# Designing a minibinder against a PASTA domain-containing protein

The target was a PASTA domain-containing protein from Actinomycetota, possibly a single domain of it.

Target sequence: MAVAPPAADVPNVIGLTEAEAKQTATGLGFGVDVEIVQNPEPDGEQRPGRVWAQDPSPDTPGDGIDTVRLRVNPEPEPEPDPEDD

Starting binder sequence: SIRREVERFARELDRRFGRGRNSILVGNLIRALRRADSPERILRISEVLIRVLEGSEDGDPDLIRAIRDFYERIRALAAQ

Structure prediction before any mutation:
């Protein structure tokens, strides 16, 4: 019996926000695991809340891949409401 | 054909939006559309990207409109 065709290659989500990356990957049929870890490379993606690493790498054929692991820069701690209280 | 429309739209996406504020998502869309093997997958991919762009602070409304127009063209072609 023929197996359903593969969905898509692993998307490139580097630089996307965590929400965008999760929506992209899950919409294409992949599960997502997220690790919050600051990118140690000063020349790489440093913006808070943005994906800086993924596994499998972008464009890896999706056959047999059920989950994409992401590393996301931490968000800054929310500041209290400014001045108005 | 559907394949020809996909390639035409992929080139349009690259030309108009490939270096813009949504360039990462545009690249994802182009590659996913080129790999899709059915109209149903093409439509699903398009819907996913519209939703992501609509939820993004940086979502370009011209890009969203272009994807919606493409979506409707593929629906029409698939109904033939």
């Amino acid at each position: 019996m023929a197996v359903a065709p593969p969905a898509a290659d692993v998307p490139n989500v580097i630089g996307l926000t965590e929400a965008e990356a999760k929506q992209t990957a899950t919409g294409l049929g992949f599960g997502v695991d997220v690790e919050i870890v600051q990118n140690p490379e000063p020349d790489g993606e440093q913006r808070p809340g943005r994906v800086w690493a993924q596994d499998p790498s972008p464009d890896t054929p999706g056959d047999g891949i059920d989950t994409v692991r992401l590393r996301v820069n931490p968000e800054p701690e929310p500041e209290p409401d400014p001045e108005d209280d | 054909s559907i394949r020809r429309e996909v390639e035409r739209f992929a080139r349009e996406l690259d030309r108009r939006f490939g270096r813009g504020r949504n360039s990462i998502l545009v690249g994802n869309l182009i590659r996913a559309l080129r790999r899709a093997d059915s109209p149903e997958r093409i439509l699903r991919i398009s819907e996913v990207l519209i939703r992501v762009l609509e939820g993004s602070e940086d979502g370009d409304p011209d890009l969203i409109r272009a994807i919606r127009d493409f979506y409707e063209r593929i629906r029409a072609l698939a109904a033939q």

All structures and binding changes described here were predicted by computation, and none was confirmed by measurement.

## Helix 2 and the loop after helix 3

Round 1 put aspartate in place of Glu5 and glutamate in place of Asp58. With the binder carrying both, the complex was predicted to be more stable, and this variant became the working design. Position 5, in helix 1, had no steady contact with the target before or after. In the loop, Asp58 had only grazed the target's Arg50, whereas the longer glutamate formed a salt bridge with it, despite lying near the target's negative Glu20. That extra reach plausibly helped, although neither edit was tried alone.

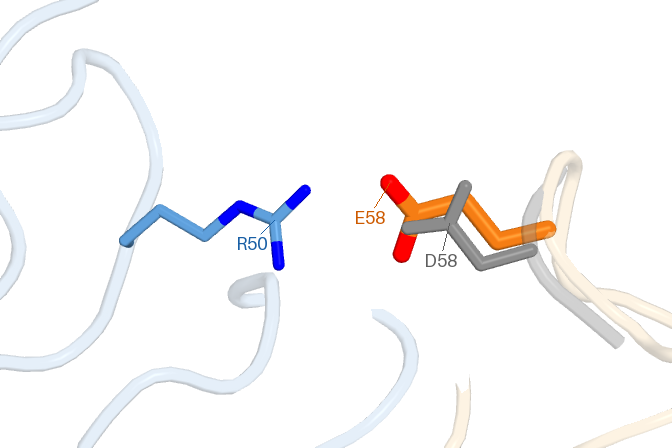
Glutamate in place of Asp58, with the old side chain in gray, the new one in orange and the target's Arg50 in blue. Dashes in these pictures mark polar contacts in a single prediction; only those that persist from model to model count as bonds in the text.

Round 2 tried proline in place of Leu25, in helix 2. What this did to predicted binding was weaken it. Leucine had rested against the target's Leu16, and proline kept no lasting contact. The loss of that hydrophobic pairing probably mattered, and proline, which lacks a backbone amide hydrogen, may also have strained the helix.

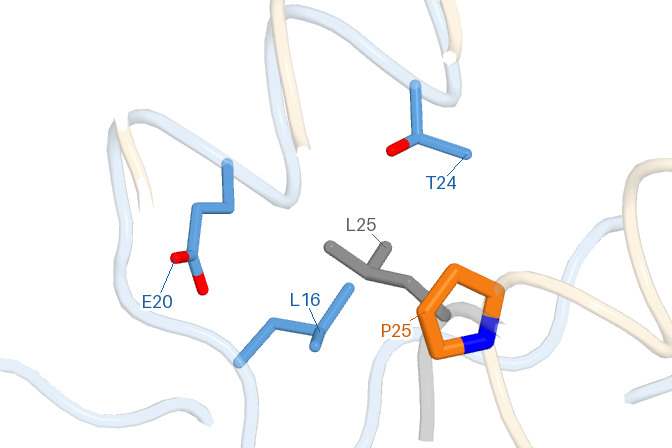
Proline in place of Leu25, with the target's Leu16, Glu20 and Thr24.

In round 3, where lysine stood in place of both Phe17 and Arg35, the binder's computed affinity slipped. Position 17, in helix 1, had no steady target contact either way, while Lys35, in helix 2, kept arginine's salt bridge to the target's Asp9. Elsewhere, the binder's Asn28 and Ile45 gained packing against the target's Pro11 and Leu28, respectively, but Glu58 lost its bridge to the target's Arg50. That loss may have contributed, as may a less stable binder fold without the phenylalanine.

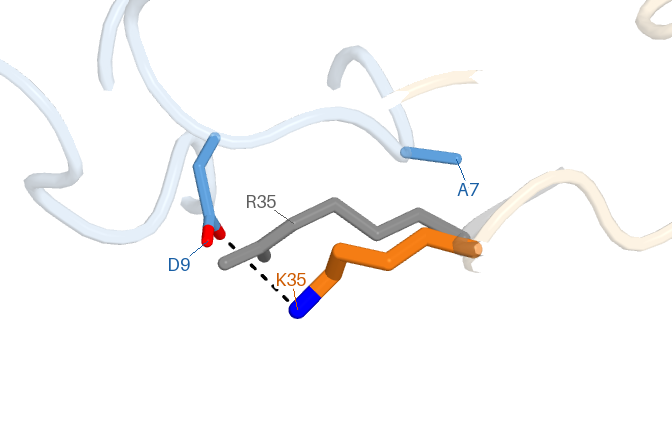
Lysine in place of Arg35 near the target's Ala7 and Asp9, with the old binder laid onto the new pose.

Round 4 placed isoleucine in place of Arg31, in helix 2. Taken on its own, this edit appeared to strongly disfavor modelled binding. Arginine had formed a salt bridge with the target's Asp59, and the variant could not be placed reliably on the target. A short, uncharged side chain cannot replace that pairing, which suggested that the bridge was an important anchor.

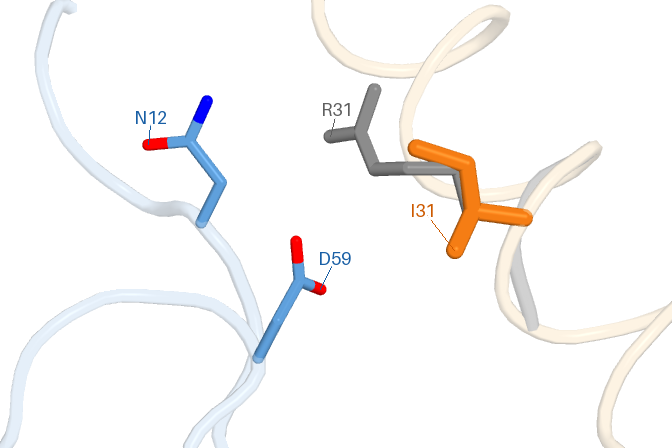
Isoleucine in place of Arg31, overlaid on the earlier design's pose beside the target's Asn12 and Asp59.

## Contacts on and around helices 2 and 3

Round 5 combined asparagine in place of Arg31 with glycine in place of Val48. The variant's predicted grip on the target loosened greatly. Arg31 had paired with the target's Asp59, and Val48, in helix 3, had lain against the target's Gly27. No dependable binding arrangement emerged afterward. Asparagine removed the charge and glycine removed the packing side chain, so either could have been responsible.

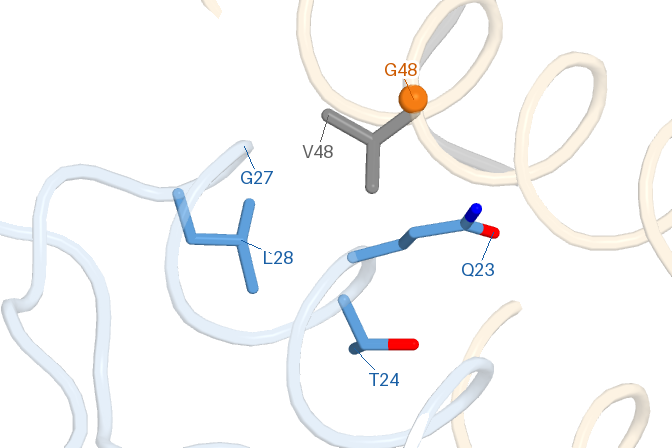
Glycine in place of Val48, overlaid on the earlier pose with the target's Gln23, Thr24, Gly27 and Leu28.

The round 6 variant, with alanine in place of Asn28 and asparagine in place of Ser56, was computed to be strongly affinity-lowering. Asn28, in helix 2, had packed against the target's Asn12 and hydrogen-bonded to its backbone. Ser56, in the loop, had touched and hydrogen-bonded to the target's Glu20. The variant's position on the target was uncertain. Alanine's side chain cannot form a hydrogen bond, a plausible cost, but its effect could not be separated from that of the loop edit.

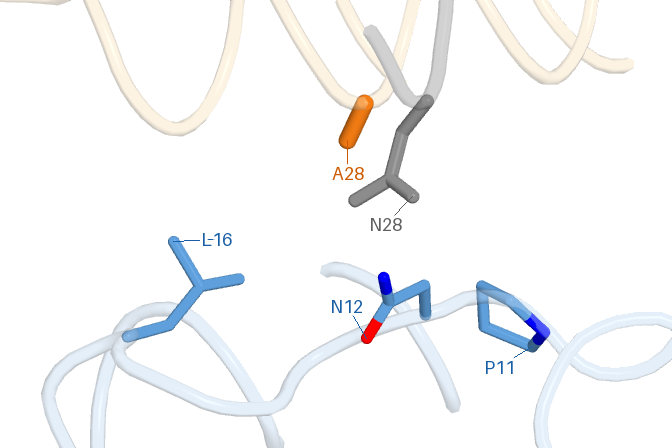
Alanine in place of Asn28, with the target's Pro11, Asn12 and Leu16.

Round 7 introduced leucine in place of Arg44 and proline in place of Glu58. Once the binder acquired these, the complex was expected to be less stable. Arg44, in helix 3, had hydrogen-bonded to the backbone of the target's Gly27, whereas leucine leaned on the target's Leu28. Pro58 gave up the salt bridge to the target's Arg50 and found no steady partner. The new hydrophobic contact apparently did not repay the lost polar ones.

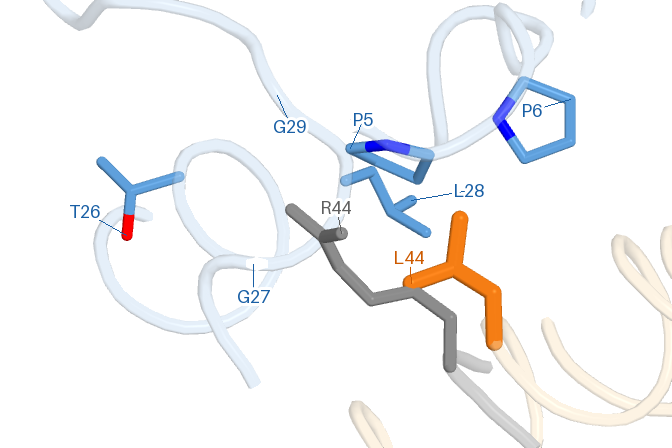
Leucine in place of Arg44, with target residues including Pro6, Gly27 and Leu28.

Round 8 put histidine in place of Leu25 and phenylalanine in place of Asn28. What the pair did to modelled binding was weaken it severely. The original residues had met the target's Leu16 and Asn12, respectively, and the variant had no trustworthy fit. The chemistry may have been mismatched at both sites, with a polar ring facing a leucine and a bulky nonpolar ring replacing a hydrogen-bonding amide.

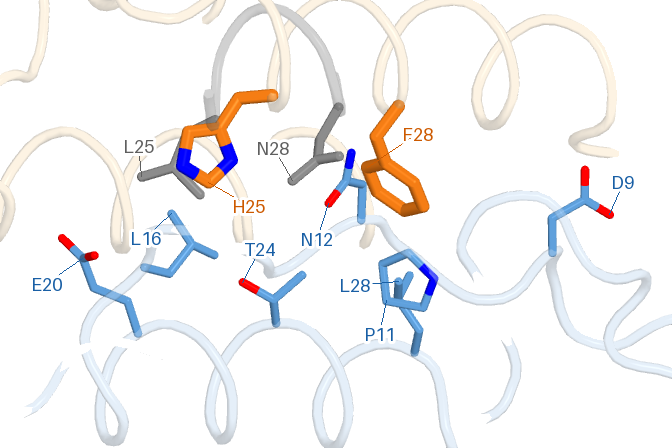
Histidine in place of Leu25 and phenylalanine in place of Asn28, with target residues including Pro11, Asn12 and Leu16.

In round 9, with glutamine in place of Arg44 and glutamate in place of Ser56, predicted affinity fell steeply. The old side chains had hydrogen-bonded to the target's Gly27 backbone and Glu20, respectively, and the new complex was too uncertain to interpret. Repulsion between Glu56 and the target's Glu20 was one reasonable explanation, although the shorter, neutral glutamine could also have contributed.

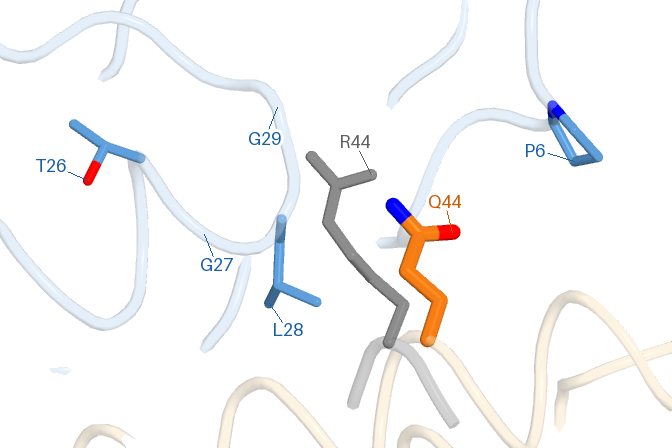
Glutamine in place of Arg44, with the target's Pro6 and Thr26 through Gly29.

Round 10 tried aspartate in place of Arg35. By itself, the edit appeared highly unfavorable to computed binding. Arginine had lain against the target's Asp9 and formed a salt bridge with it, while the variant settled into no clear orientation. Reversing the charge probably turned attraction into repulsion at this acidic patch.

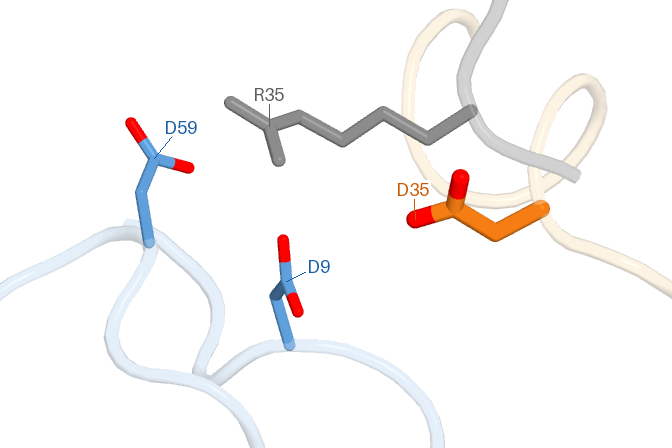
Aspartate in place of Arg35, with the target's Asp9 and Asp59.

## Helix 3 and its flanking loops

Round 11 paired threonine in place of Ser56 with leucine in place of Glu58. This variant's modelled hold on the target loosened sharply. The loop had offered a hydrogen bond to the target's Glu20 and a salt bridge to its Arg50, and no reliable placement remained. Leucine could not supply the charge, and threonine, although it retained a hydroxyl, added a methyl group that may have hindered the fit.

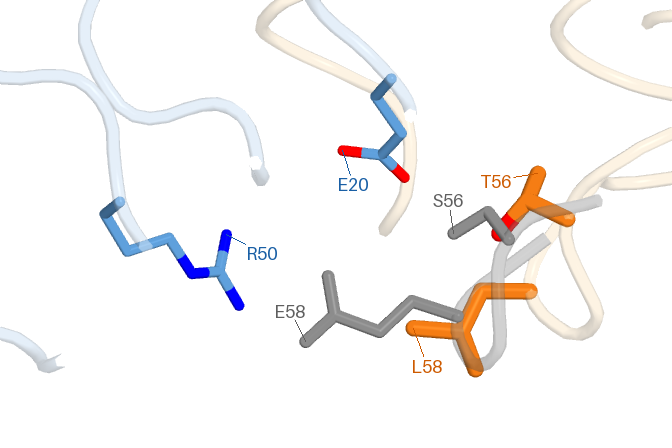
Threonine in place of Ser56 and leucine in place of Glu58, with the target's Glu20 and Arg50.

The round 12 variant, leucine in place of Val48, was predicted to be markedly affinity-lowering. Valine had sat against the target's Gly27, and with leucine the binding geometry became doubtful. Because glycine has no side chain, a partner packs directly against the backbone there. Leucine may simply have been too long for so close an approach, even though it kept the position hydrophobic.

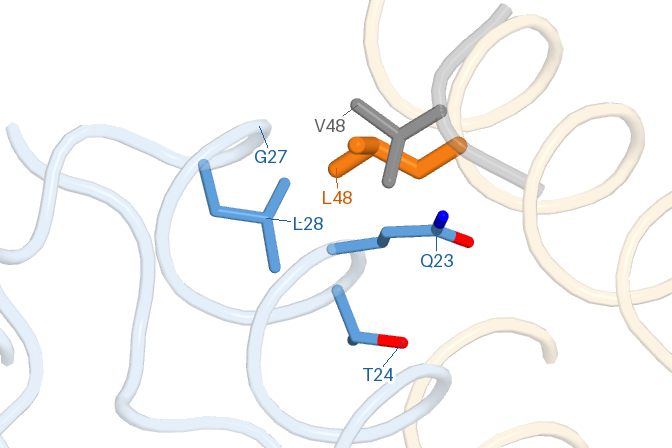
Leucine in place of Val48, overlaid on the earlier pose with the target's Gln23, Thr24, Gly27 and Leu28.

Round 13 brought phenylalanine in place of Leu25 and asparagine in place of Ser56. With both in the binder, the complex was expected to be far less stable. Leu25 had contacted the target's Leu16 and Ser56 its Glu20, but the replacements' contacts could not be assigned. Each edit kept the general chemistry while adding bulk, so crowding at either site was possible.

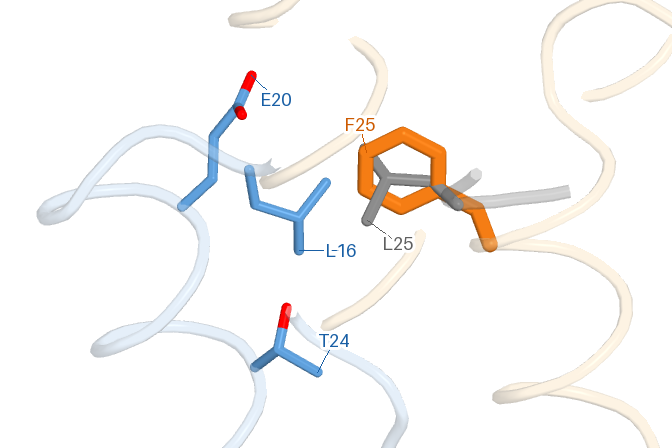
Phenylalanine in place of Leu25, with the target's Leu16, Glu20 and Thr24.

Round 14 put leucine in place of Asp37, in the loop between helices 2 and 3. Its effect on predicted binding was to weaken it. Aspartate had just brushed the target's Pro6, leucine made no steady contact, and the binder's Val48 gained packing against the target's Leu28. These contacts did not explain the decline.

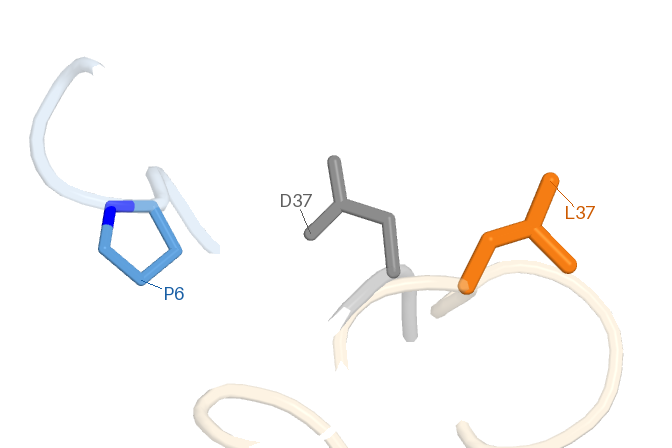
Leucine in place of Asp37, with the target's Pro6.

In round 15, where leucine stood in place of Val48 and valine in place of Ser56, computed affinity dropped a long way. The original residues had met the target's Gly27 and Glu20, respectively, and the variant lacked a convincing bound arrangement. Leu48 alone had already been very costly, so the result said little about losing serine's hydroxyl.

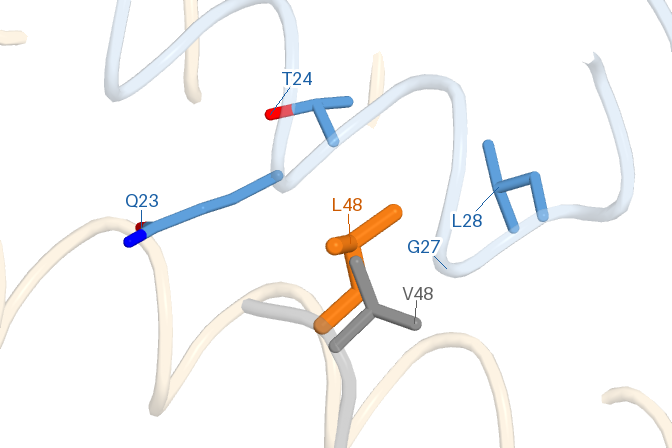
Leucine in place of Val48, with the variant laid onto the earlier pose near the target's Gln23, Thr24, Gly27 and Leu28.

## Side chains facing the target's Leu16, Glu20 and Ala8

Round 16 tried arginine in place of Leu25. Taken alone, it appeared to weigh heavily against modelled binding. Leucine had packed against the target's Leu16, whereas the arginine variant could not be positioned with confidence. A long, charged side chain was probably a poor partner for that nonpolar spot.

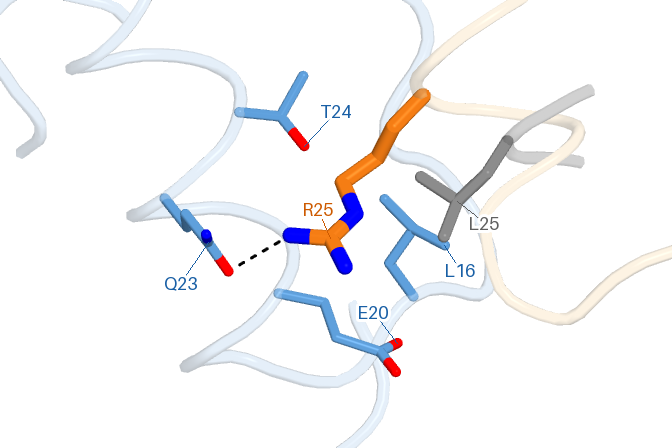
Arginine in place of Leu25, with the target's Leu16, Glu20, Gln23 and Thr24.

Round 17 introduced lysine in place of Ser56. The variant's predicted grip loosened. Lysine still touched the target's Glu20 and exchanged serine's hydrogen bond for a salt bridge. Complementary charge was thus no guarantee of improvement, perhaps because ordering and partly desolvating a flexible lysine cost more than the bridge returned.

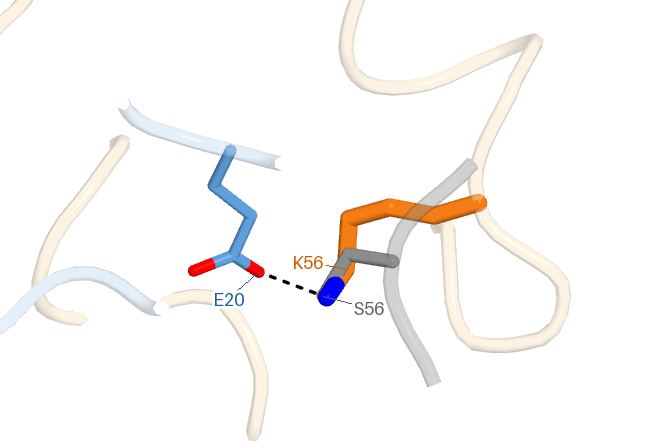
Lysine in place of Ser56, with the target's Glu20.

The round 18 variant, tyrosine in place of Arg41 in helix 3, was computed to be strongly affinity-enhancing and became the working design. Arginine had hydrogen-bonded to the backbone of the target's Pro6 and packed against its Ala8, and tyrosine kept only the Ala8 contact. Elsewhere, the binder's Arg35 gained packing and a salt bridge with the target's Asp59, and Ile45 came to rest on the target's Leu28. The aromatic ring may have suited the small nonpolar alanine and allowed both helices to seat better.

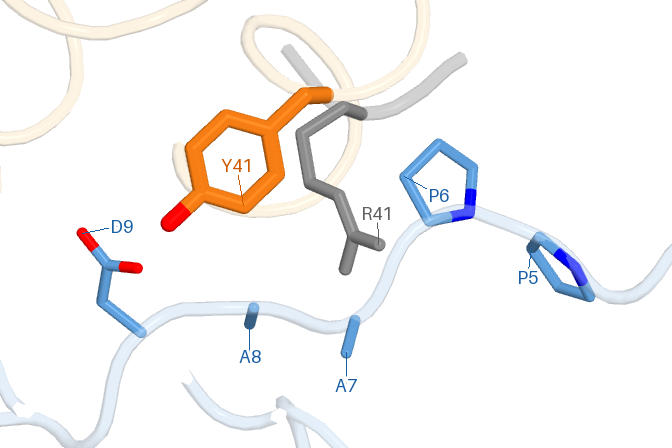
Tyrosine in place of Arg41, with the target's Pro5 through Asp9.

## The interface as a whole

The best design carried aspartate in place of Glu5, tyrosine in place of Arg41 and glutamate in place of Asp58. It was predicted to bind far better than the starting design, with a confidently modelled interface.

Final binder sequence: SIRRDVERFARELDRRFGRGRNSILVGNLIRALRRADSPEYILRISEVLIRVLEGSEEGDPDLIRAIRDFYERIRALAAQ

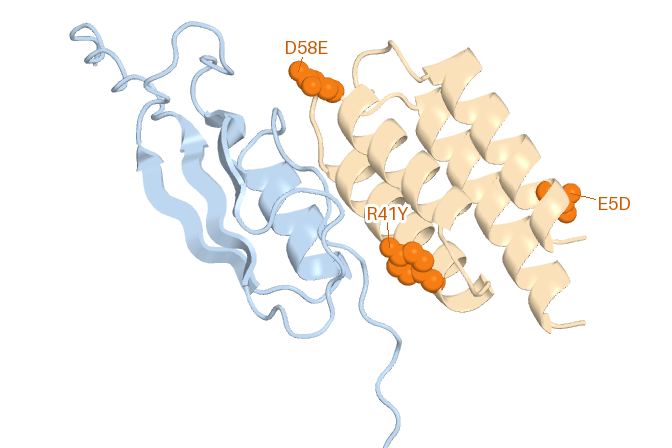
The final complex, with the target in pale blue, the binder in pale orange and the changed side chains Asp5, Tyr41 and Glu58 as orange spheres.

On helix 2, the predictions favored arginines at positions 31 and 35, facing the target's Asp59 and Asp9. They also favored keeping Asn28 for its hydrogen bond to the backbone of the target's Asn12, although that position was never edited alone. Leu25 supplied nonpolar packing against the target's Leu16, alongside the unedited Ile24.

On helix 3, they favored tyrosine at position 41 against the target's Ala8 and a compact valine at 48 against its Gly27 and Leu28. The binder's Arg44 and Ile45 also met that leucine, and Val52 covered the target's Glu20, Gln23 and Thr24. In the following loop, the preferred pair was a small hydrogen-bonding serine at 56 for the target's Glu20 and a glutamate at 58 long enough to reach its Arg50.

The predictions argued against removing the positive charge at binder position 31 or reversing it at 35, and against proline or arginine at 25, leucine at 37 or 48, and lysine at 56. Overall, they favored closely sized nonpolar contacts, supported by hydrogen bonds and by arginines directed at the target's aspartates.